Researcher: A tryptophan on an exposed strand marks this site on the target, glutamate N-acetyltransferase.

The target sequence is MIAADGEGASKLLECTVSGAKDVPTAKIVAKSVICSSLLKAAMFGADANWGRVLCAIGYSGADVDIEKIDVAFSSAKGTVSVCKQGSGIDFSEEKAKEILLEKEIGIEIQLNAGTAKAVAWGCDLTYDYVKINGDYRS

The starting minibinder is QFTSEHDDDGDLIIQDAKGNIVIVNLPGYEFILQSNGEVVVFYYSKEPEFIALANRMREIVQEVLRAA

Structure prediction before any mutation:
Amino acid sequence: MIAADGEGASKLLECTVSGAKDVPTAKIVAKSVICSSLLKAAMFGADANWGRVLCAIGYSGADVDIEKIDVAFSSAKGTVSVCKQGSGIDFSEEKAKEILLEKEIGIEIQLNAGTAKAVAWGCDLTYDYVKINGDYRS
Amino acid sequence: QFTSEHDDDGDLIIQDAKGNIVIVNLPGYEFILQSNGEVVVFYYSKEPEFIALANRMREIVQEVLRAA
């Protein structure tokens, strides 16, 4: 058993995409972000990695303008903006850490291209871990 | 009133009549929207933490569906 000793506990992730030009765009972006293994690893480590958010958006193939994208992270401890107009901005590393140490993390993406929205939920664990431990139930 | 599908990655995607989109990505769990509107979850892991996450997500999705 390699179950977490408390520091590696799973997190619930909520990705909210706003300002998409249309609903399919919002959906594609939200899904790509919540499914990104690199971003999940960053969230697991409480790393305010806005670059991995932008990478996930780029990988999605969505028709978006990276230079219009804003990113913030949120939790019960507050909200920290980390990217504006596709570029990182100054933010408190201490505040970001406090926010990202919570078990329920919000990833907020504003595309600035319209009014369509989507929300996606997931966690920071991968399918391969759970499949190894639980596959024999069926 | 709801439509649902599993995409190529196995994520459950639900869309209501208002255009809200709910995407559930919890590896090792299967979320099923029954014809009566209830969300049911099938667990692949016995770890209490994974079960708690699945139950929390089921509650969130169910609440979104009730608000629609």

How do they meet?

Modeller: The binder's third strand pairs, backbone to backbone, with the target strand carrying that tryptophan, W121. The binder's helix lies over target L12 and W121, while acidic binder residues face target K31. All structures and outcomes here are computed, and none has been checked by experiment.

Researcher: What happens with N25H in the third strand and I60K in the helix?

Modeller: The modelled interaction gets much stronger, and this mutant becomes the incumbent, on which further mutations are made. Histidine keeps the asparagine's contacts and adds packing against target I34. Lysine stays on target W121, reaches L12 and forms a salt bridge with E104. Either mutation could account for the gain.

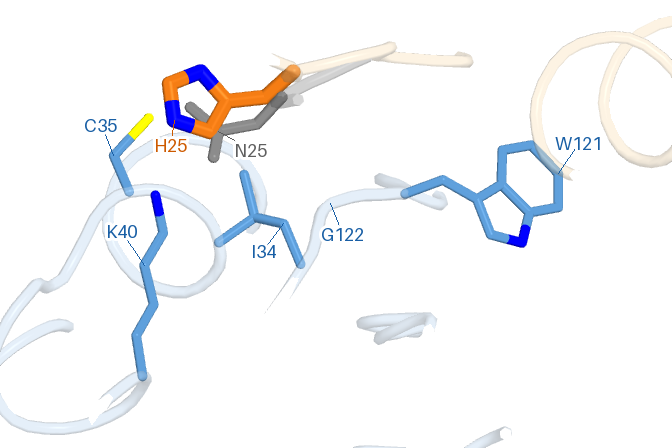
N25H is shown near target I34, C35 and K40, with the old side chain gray, the new one orange and target residues blue. These views use one predicted model apiece and draw its polar contacts as dashes; the discussion ignores those that don't recur across predictions.

Researcher: And Q15I in the second strand with H25E?

Modeller: That is a far poorer predicted binder. Glutamate forms a salt bridge with target K40 but leaves I34, while isoleucine loses a faint contact with target V23. Charge pairing may not make up for the ring's packing.

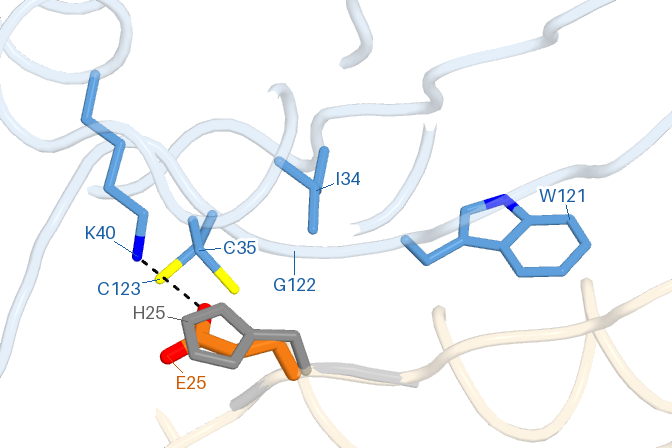
H25E is shown with target I34, C35 and K40.

Researcher: What about P27I in a loop, together with K60R?

Modeller: The modelled interface deteriorates sharply. Neither side chain at binder position 27 holds a steady contact. Arginine retains target E104 and W121 but loses L12, and binder H25 loses its hydrogen bond to target K40. Arginine may fit less well, or removing proline may loosen the loop.

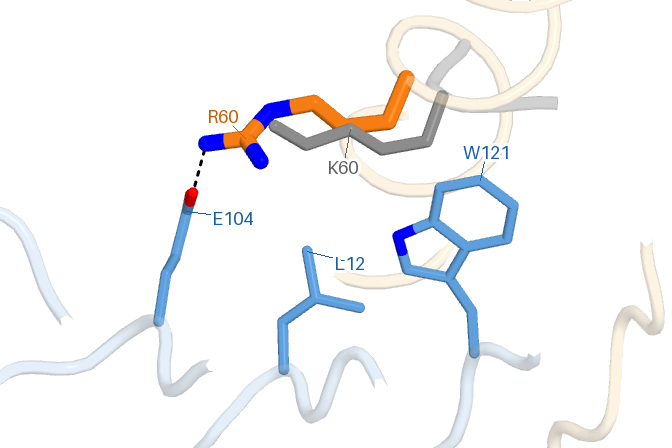
K60R is shown with target L12, E104 and W121.

Researcher: How do V24M in the third strand and the loop mutations L26V and E47D fare?

Modeller: Together they are predicted to impair binding greatly. Binder position 24 still only grazes target W121, and position 47 stays unengaged. The shorter valine gives up most of the leucine's packing against target C123, a plausible cause.

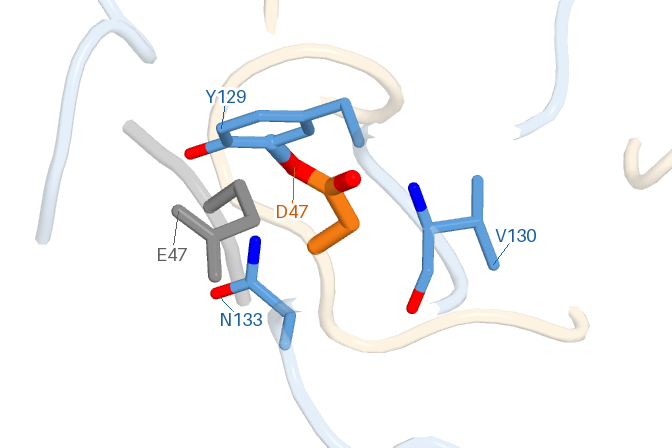
E47D is shown with target Y129, V130 and N133.

Researcher: What does V22F do in the third strand?

Modeller: It is predicted to improve binding greatly, giving a new incumbent. Valine contacts only target V119, whereas phenylalanine spans V119 and W121. Some contacts shift elsewhere, but the likely benefit is a broad aromatic ring covering more nonpolar surface.

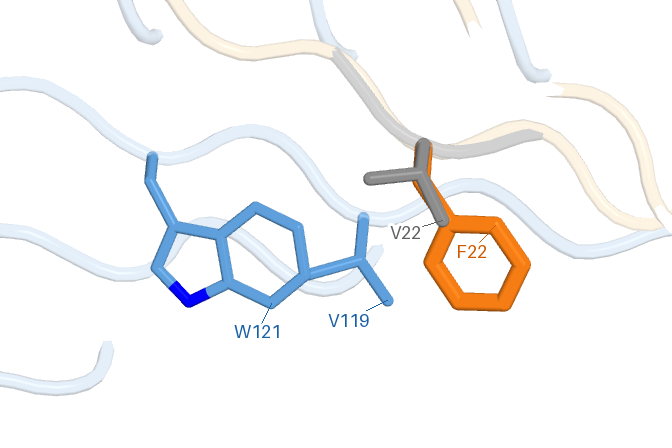
V22F is shown with target V119 and W121.

Researcher: And S45R, in the loop before the helix?

Modeller: Predicted binding is about the same, so the incumbent stays. Serine has no steady partner and arginine merely brushes target V130, suggesting a peripheral position.

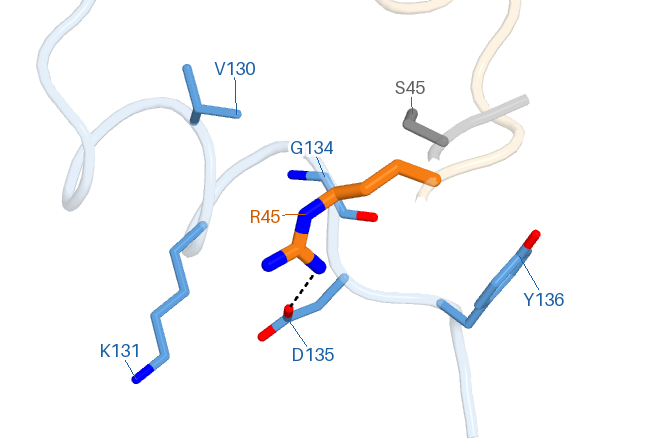
S45R is shown with target V130, K131 and D135.

Researcher: What about E49D, early in the helix?

Modeller: The modelled interaction hardly changes, and glutamate stays. Light contacts with target G8, A9 and S10 give way to packing against G8. With the charge preserved, this looks like an even trade.

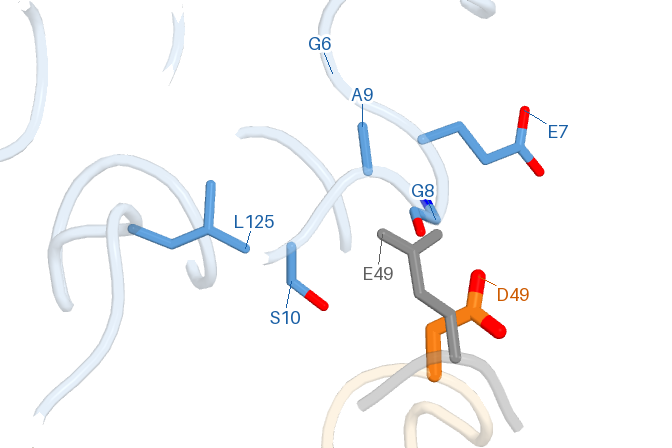
E49D is shown with target G8, A9 and S10.

Researcher: How about F22K with V24A?

Modeller: The modelled interaction gets much weaker. Lysine still lies against target V119 and W121, and alanine, like valine, skims W121. Binder I21 loses its backbone hydrogen bond to target K117. A flexible, charged chain may substitute poorly for the ring, though alanine could also destabilize the strand.

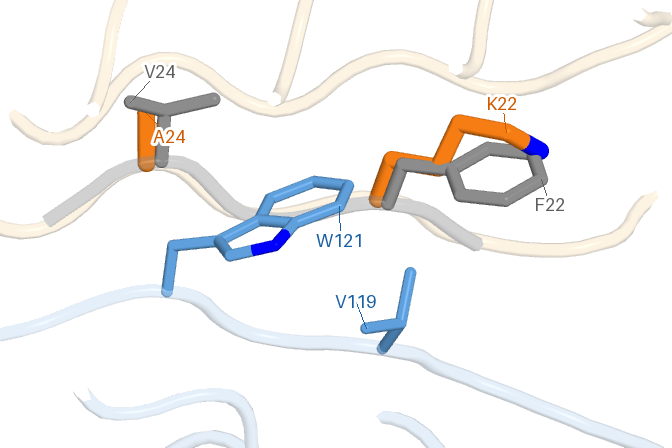
F22K and V24A are shown with target V119 and W121.

Researcher: What if H6Y in the first strand accompanies the reversion H25N?

Modeller: This mutant is a much poorer predicted binder. Binder position 6 has no stable contact either way. Asparagine hydrogen-bonds to target K40 and keeps I34 but loses C35, while binder L26 leaves target C123. That supports a preference for histidine at position 25, without isolating it.

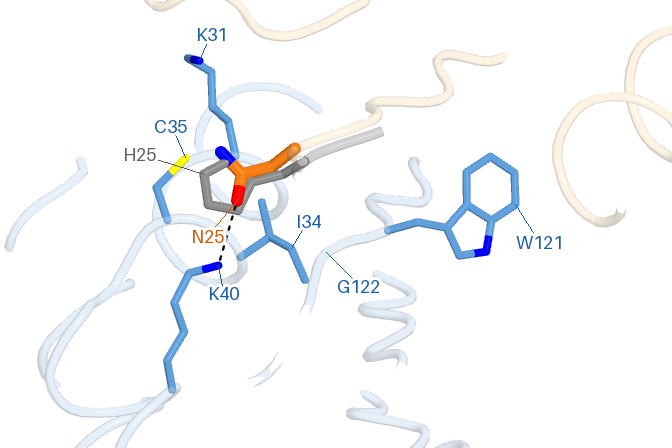
H25N is shown with target I34, C35 and K40.

Researcher: And D9S in a loop with D11W in the second strand?

Modeller: The pair is predicted to impair binding severely. Both aspartates form salt bridges with target K31, which the mutations remove. Tryptophan settles against target K31, I34 and C35, while binder H25 loses I34 and C35. The bulky ring may simply displace a useful neighbour.

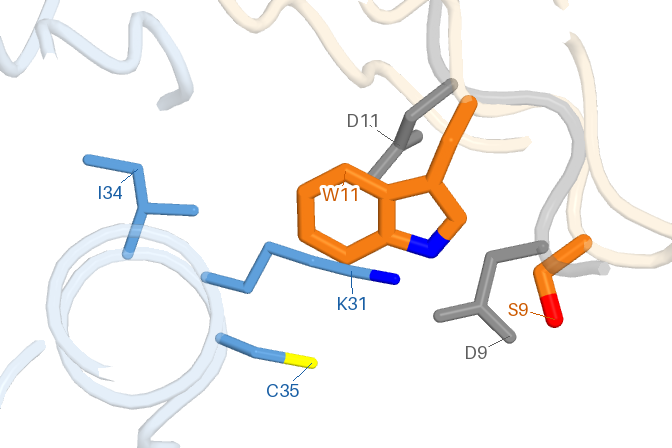
D9S and D11W are shown with target K31, I34 and C35.

Researcher: What comes of F22E with V61L in the helix?

Modeller: The modelled interface deteriorates markedly. Glutamate keeps target V119 but replaces packing against W121 with a hydrogen bond, and leucine makes less contact with W121 than valine does. Both changes suggest that this tryptophan favors close nonpolar cover.

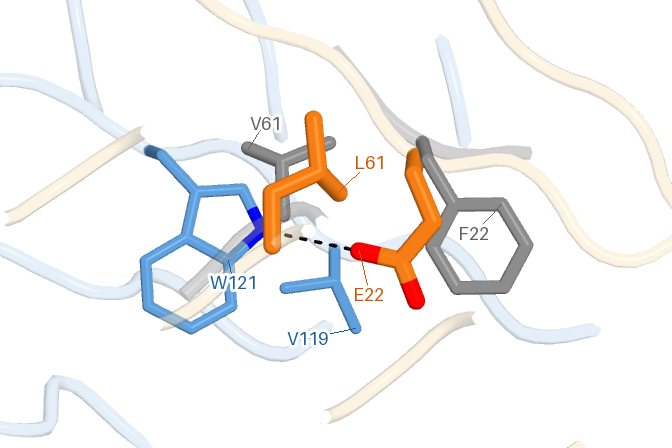
F22E and V61L are shown with target V119 and W121.

Researcher: How does F50N in the helix compare?

Modeller: Predicted binding is essentially unchanged, and the mutation is not kept. Packing against target Y127 is exchanged for a hydrogen bond to target D128, so an aromatic ring seems optional here.

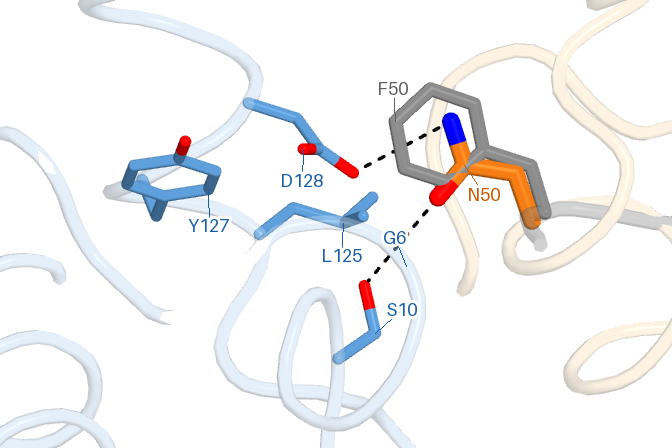
F50N is shown with target Y127 and D128.

Researcher: What about E5W in the first strand, with H25R and V61I?

Modeller: The modelled interaction becomes far weaker. Tryptophan removes a salt bridge to target K27. Arginine loses target I34 and brings positive charge close to target K31, while isoleucine maintains contact with target W121. Lost attraction and added repulsion could both contribute.

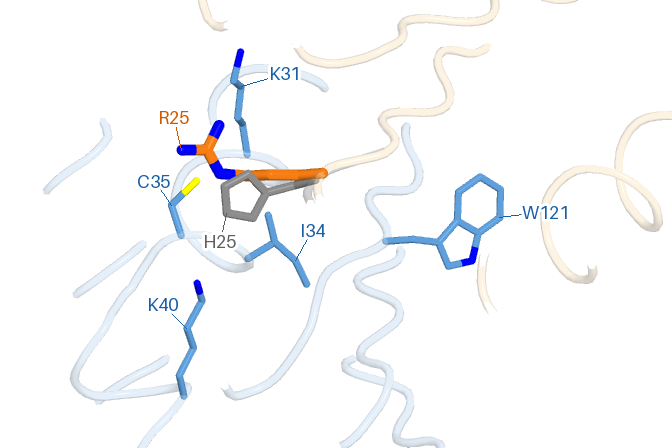
H25R is shown with target K31, I34 and C35.

Researcher: And E47D by itself?

Modeller: Predicted binding stays roughly level, leaving the incumbent in place. The salt bridge moves from target K131 to R137. This points toward V24M or L26V in the earlier triple mutant, although that one lacks V22F.

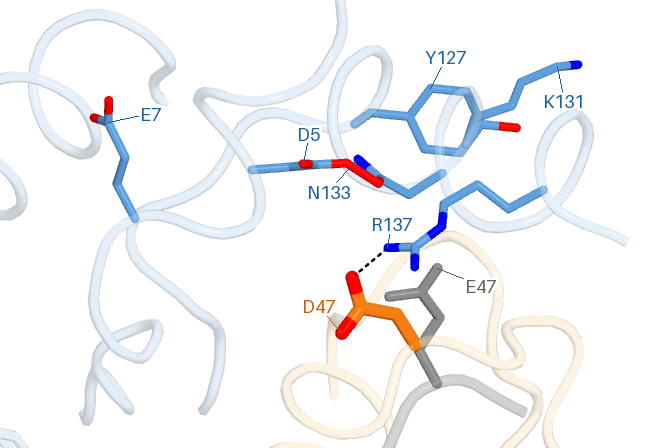
E47D is shown with target K131 and R137.

Researcher: What happens with I13Q in the second strand and H25D?

Modeller: They make a far poorer predicted binder. Glutamine gains packing and a hydrogen bond with target K27, but binder E5 loses its salt bridge there. Aspartate keeps the backbone pairing with target W121 yet abandons I34 and C35, probably being too short and polar for that patch.

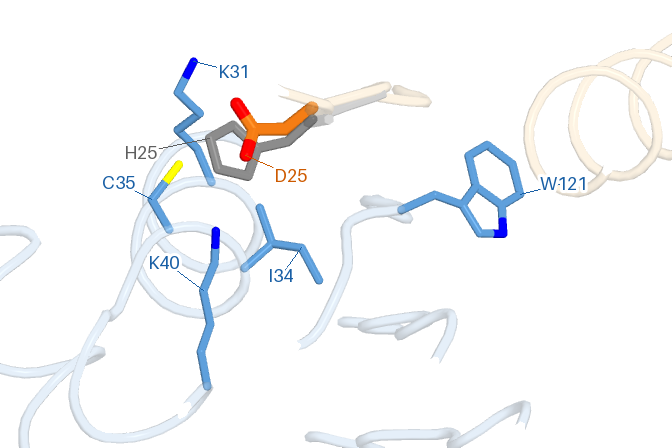
H25D is shown with target I34, C35 and W121.

Researcher: How about E5H alone?

Modeller: The modelled interaction is about as strong as before, and glutamate is retained. Histidine only brushes target K27, so the salt bridge it replaces appears dispensable.

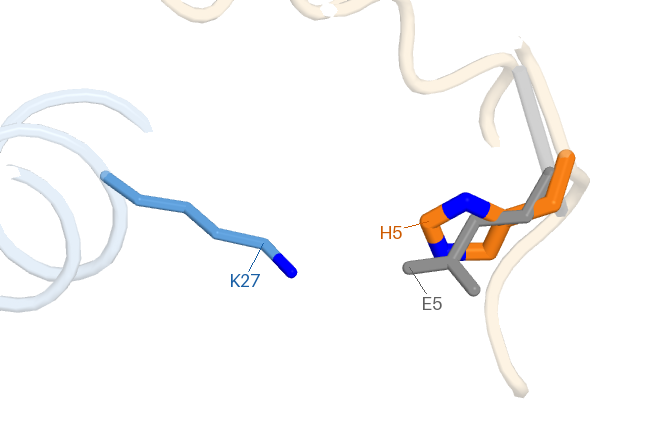
E5H is shown with target K27.

Researcher: And E47F with E49H?

Modeller: There is little predicted effect on binding, and neither is carried forward. Phenylalanine loses the salt bridge to target K131, while histidine packs against target E7 and hydrogen-bonds to its backbone. These effects may cancel, or both may be small.

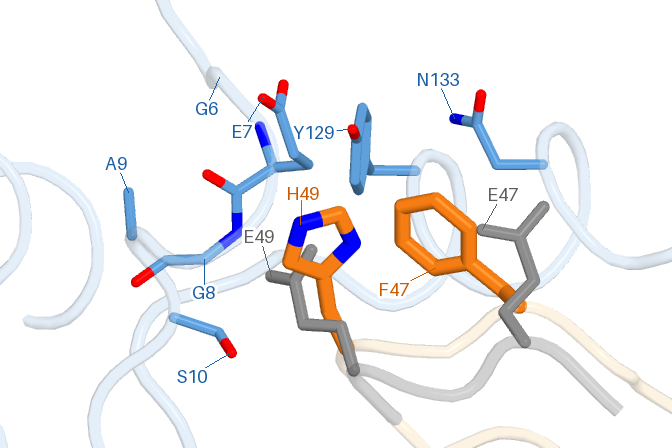
E47F and E49H are shown with target E7, G8 and Y129.

Researcher: What about D8K in a loop, with L53F and V64A in the helix?

Modeller: The modelled interface improves, and this mutant becomes the incumbent. Phenylalanine keeps the leucine's contact with target L12 and extends to S10, K11 and C123. Alanine still meets target W121, and binder position 8 remains unengaged. The wider packing is the likeliest explanation, though no mutant separates the three.

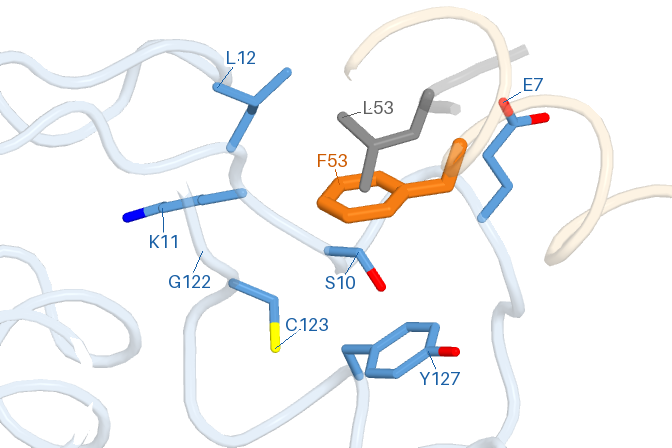
L53F is shown with target S10, K11, L12 and C123.

Researcher: Which design comes out best overall?

Modeller: That one, a far better predicted binder than the start. It carries D8K, V22F, N25H, L53F, I60K and V64A.

Its sequence is QFTSEHDKDGDLIIQDAKGNIFIVHLPGYEFILQSNGEVVVFYYSKEPEFIAFANRMREKVQEALRAA

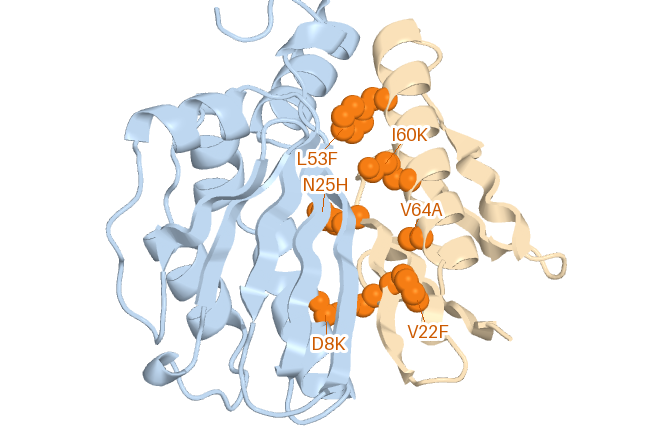
The final complex is shown with the target pale blue, the binder pale orange and side chains that differ from the start as orange spheres.

Researcher: So what does this target want from a binder?

Modeller: The predictions favor a strand that pairs with the target's backbone through binder positions 21, 23 and 25, with nonpolar side chains at 21 and 23. They favor phenylalanine at 22 against target W121, the only gain traced to a single mutation, and histidine at 25 across target I34 and C35.

Combined mutations also suggest keeping leucine at binder position 26 against target C123, and acids at 9 and 11 beside target K31. In the binder's helix, they point to an aromatic ring at 53 over target L12, lysine at 60 reaching target E104, and close nonpolar packing from 61 onto target W121. Binder positions 5, 45, 47, 49 and 50 tolerate some substitution. The predictions argue against charged side chains at 22 or 25, bulk that crowds binder H25, and stripping away the acids around target K31.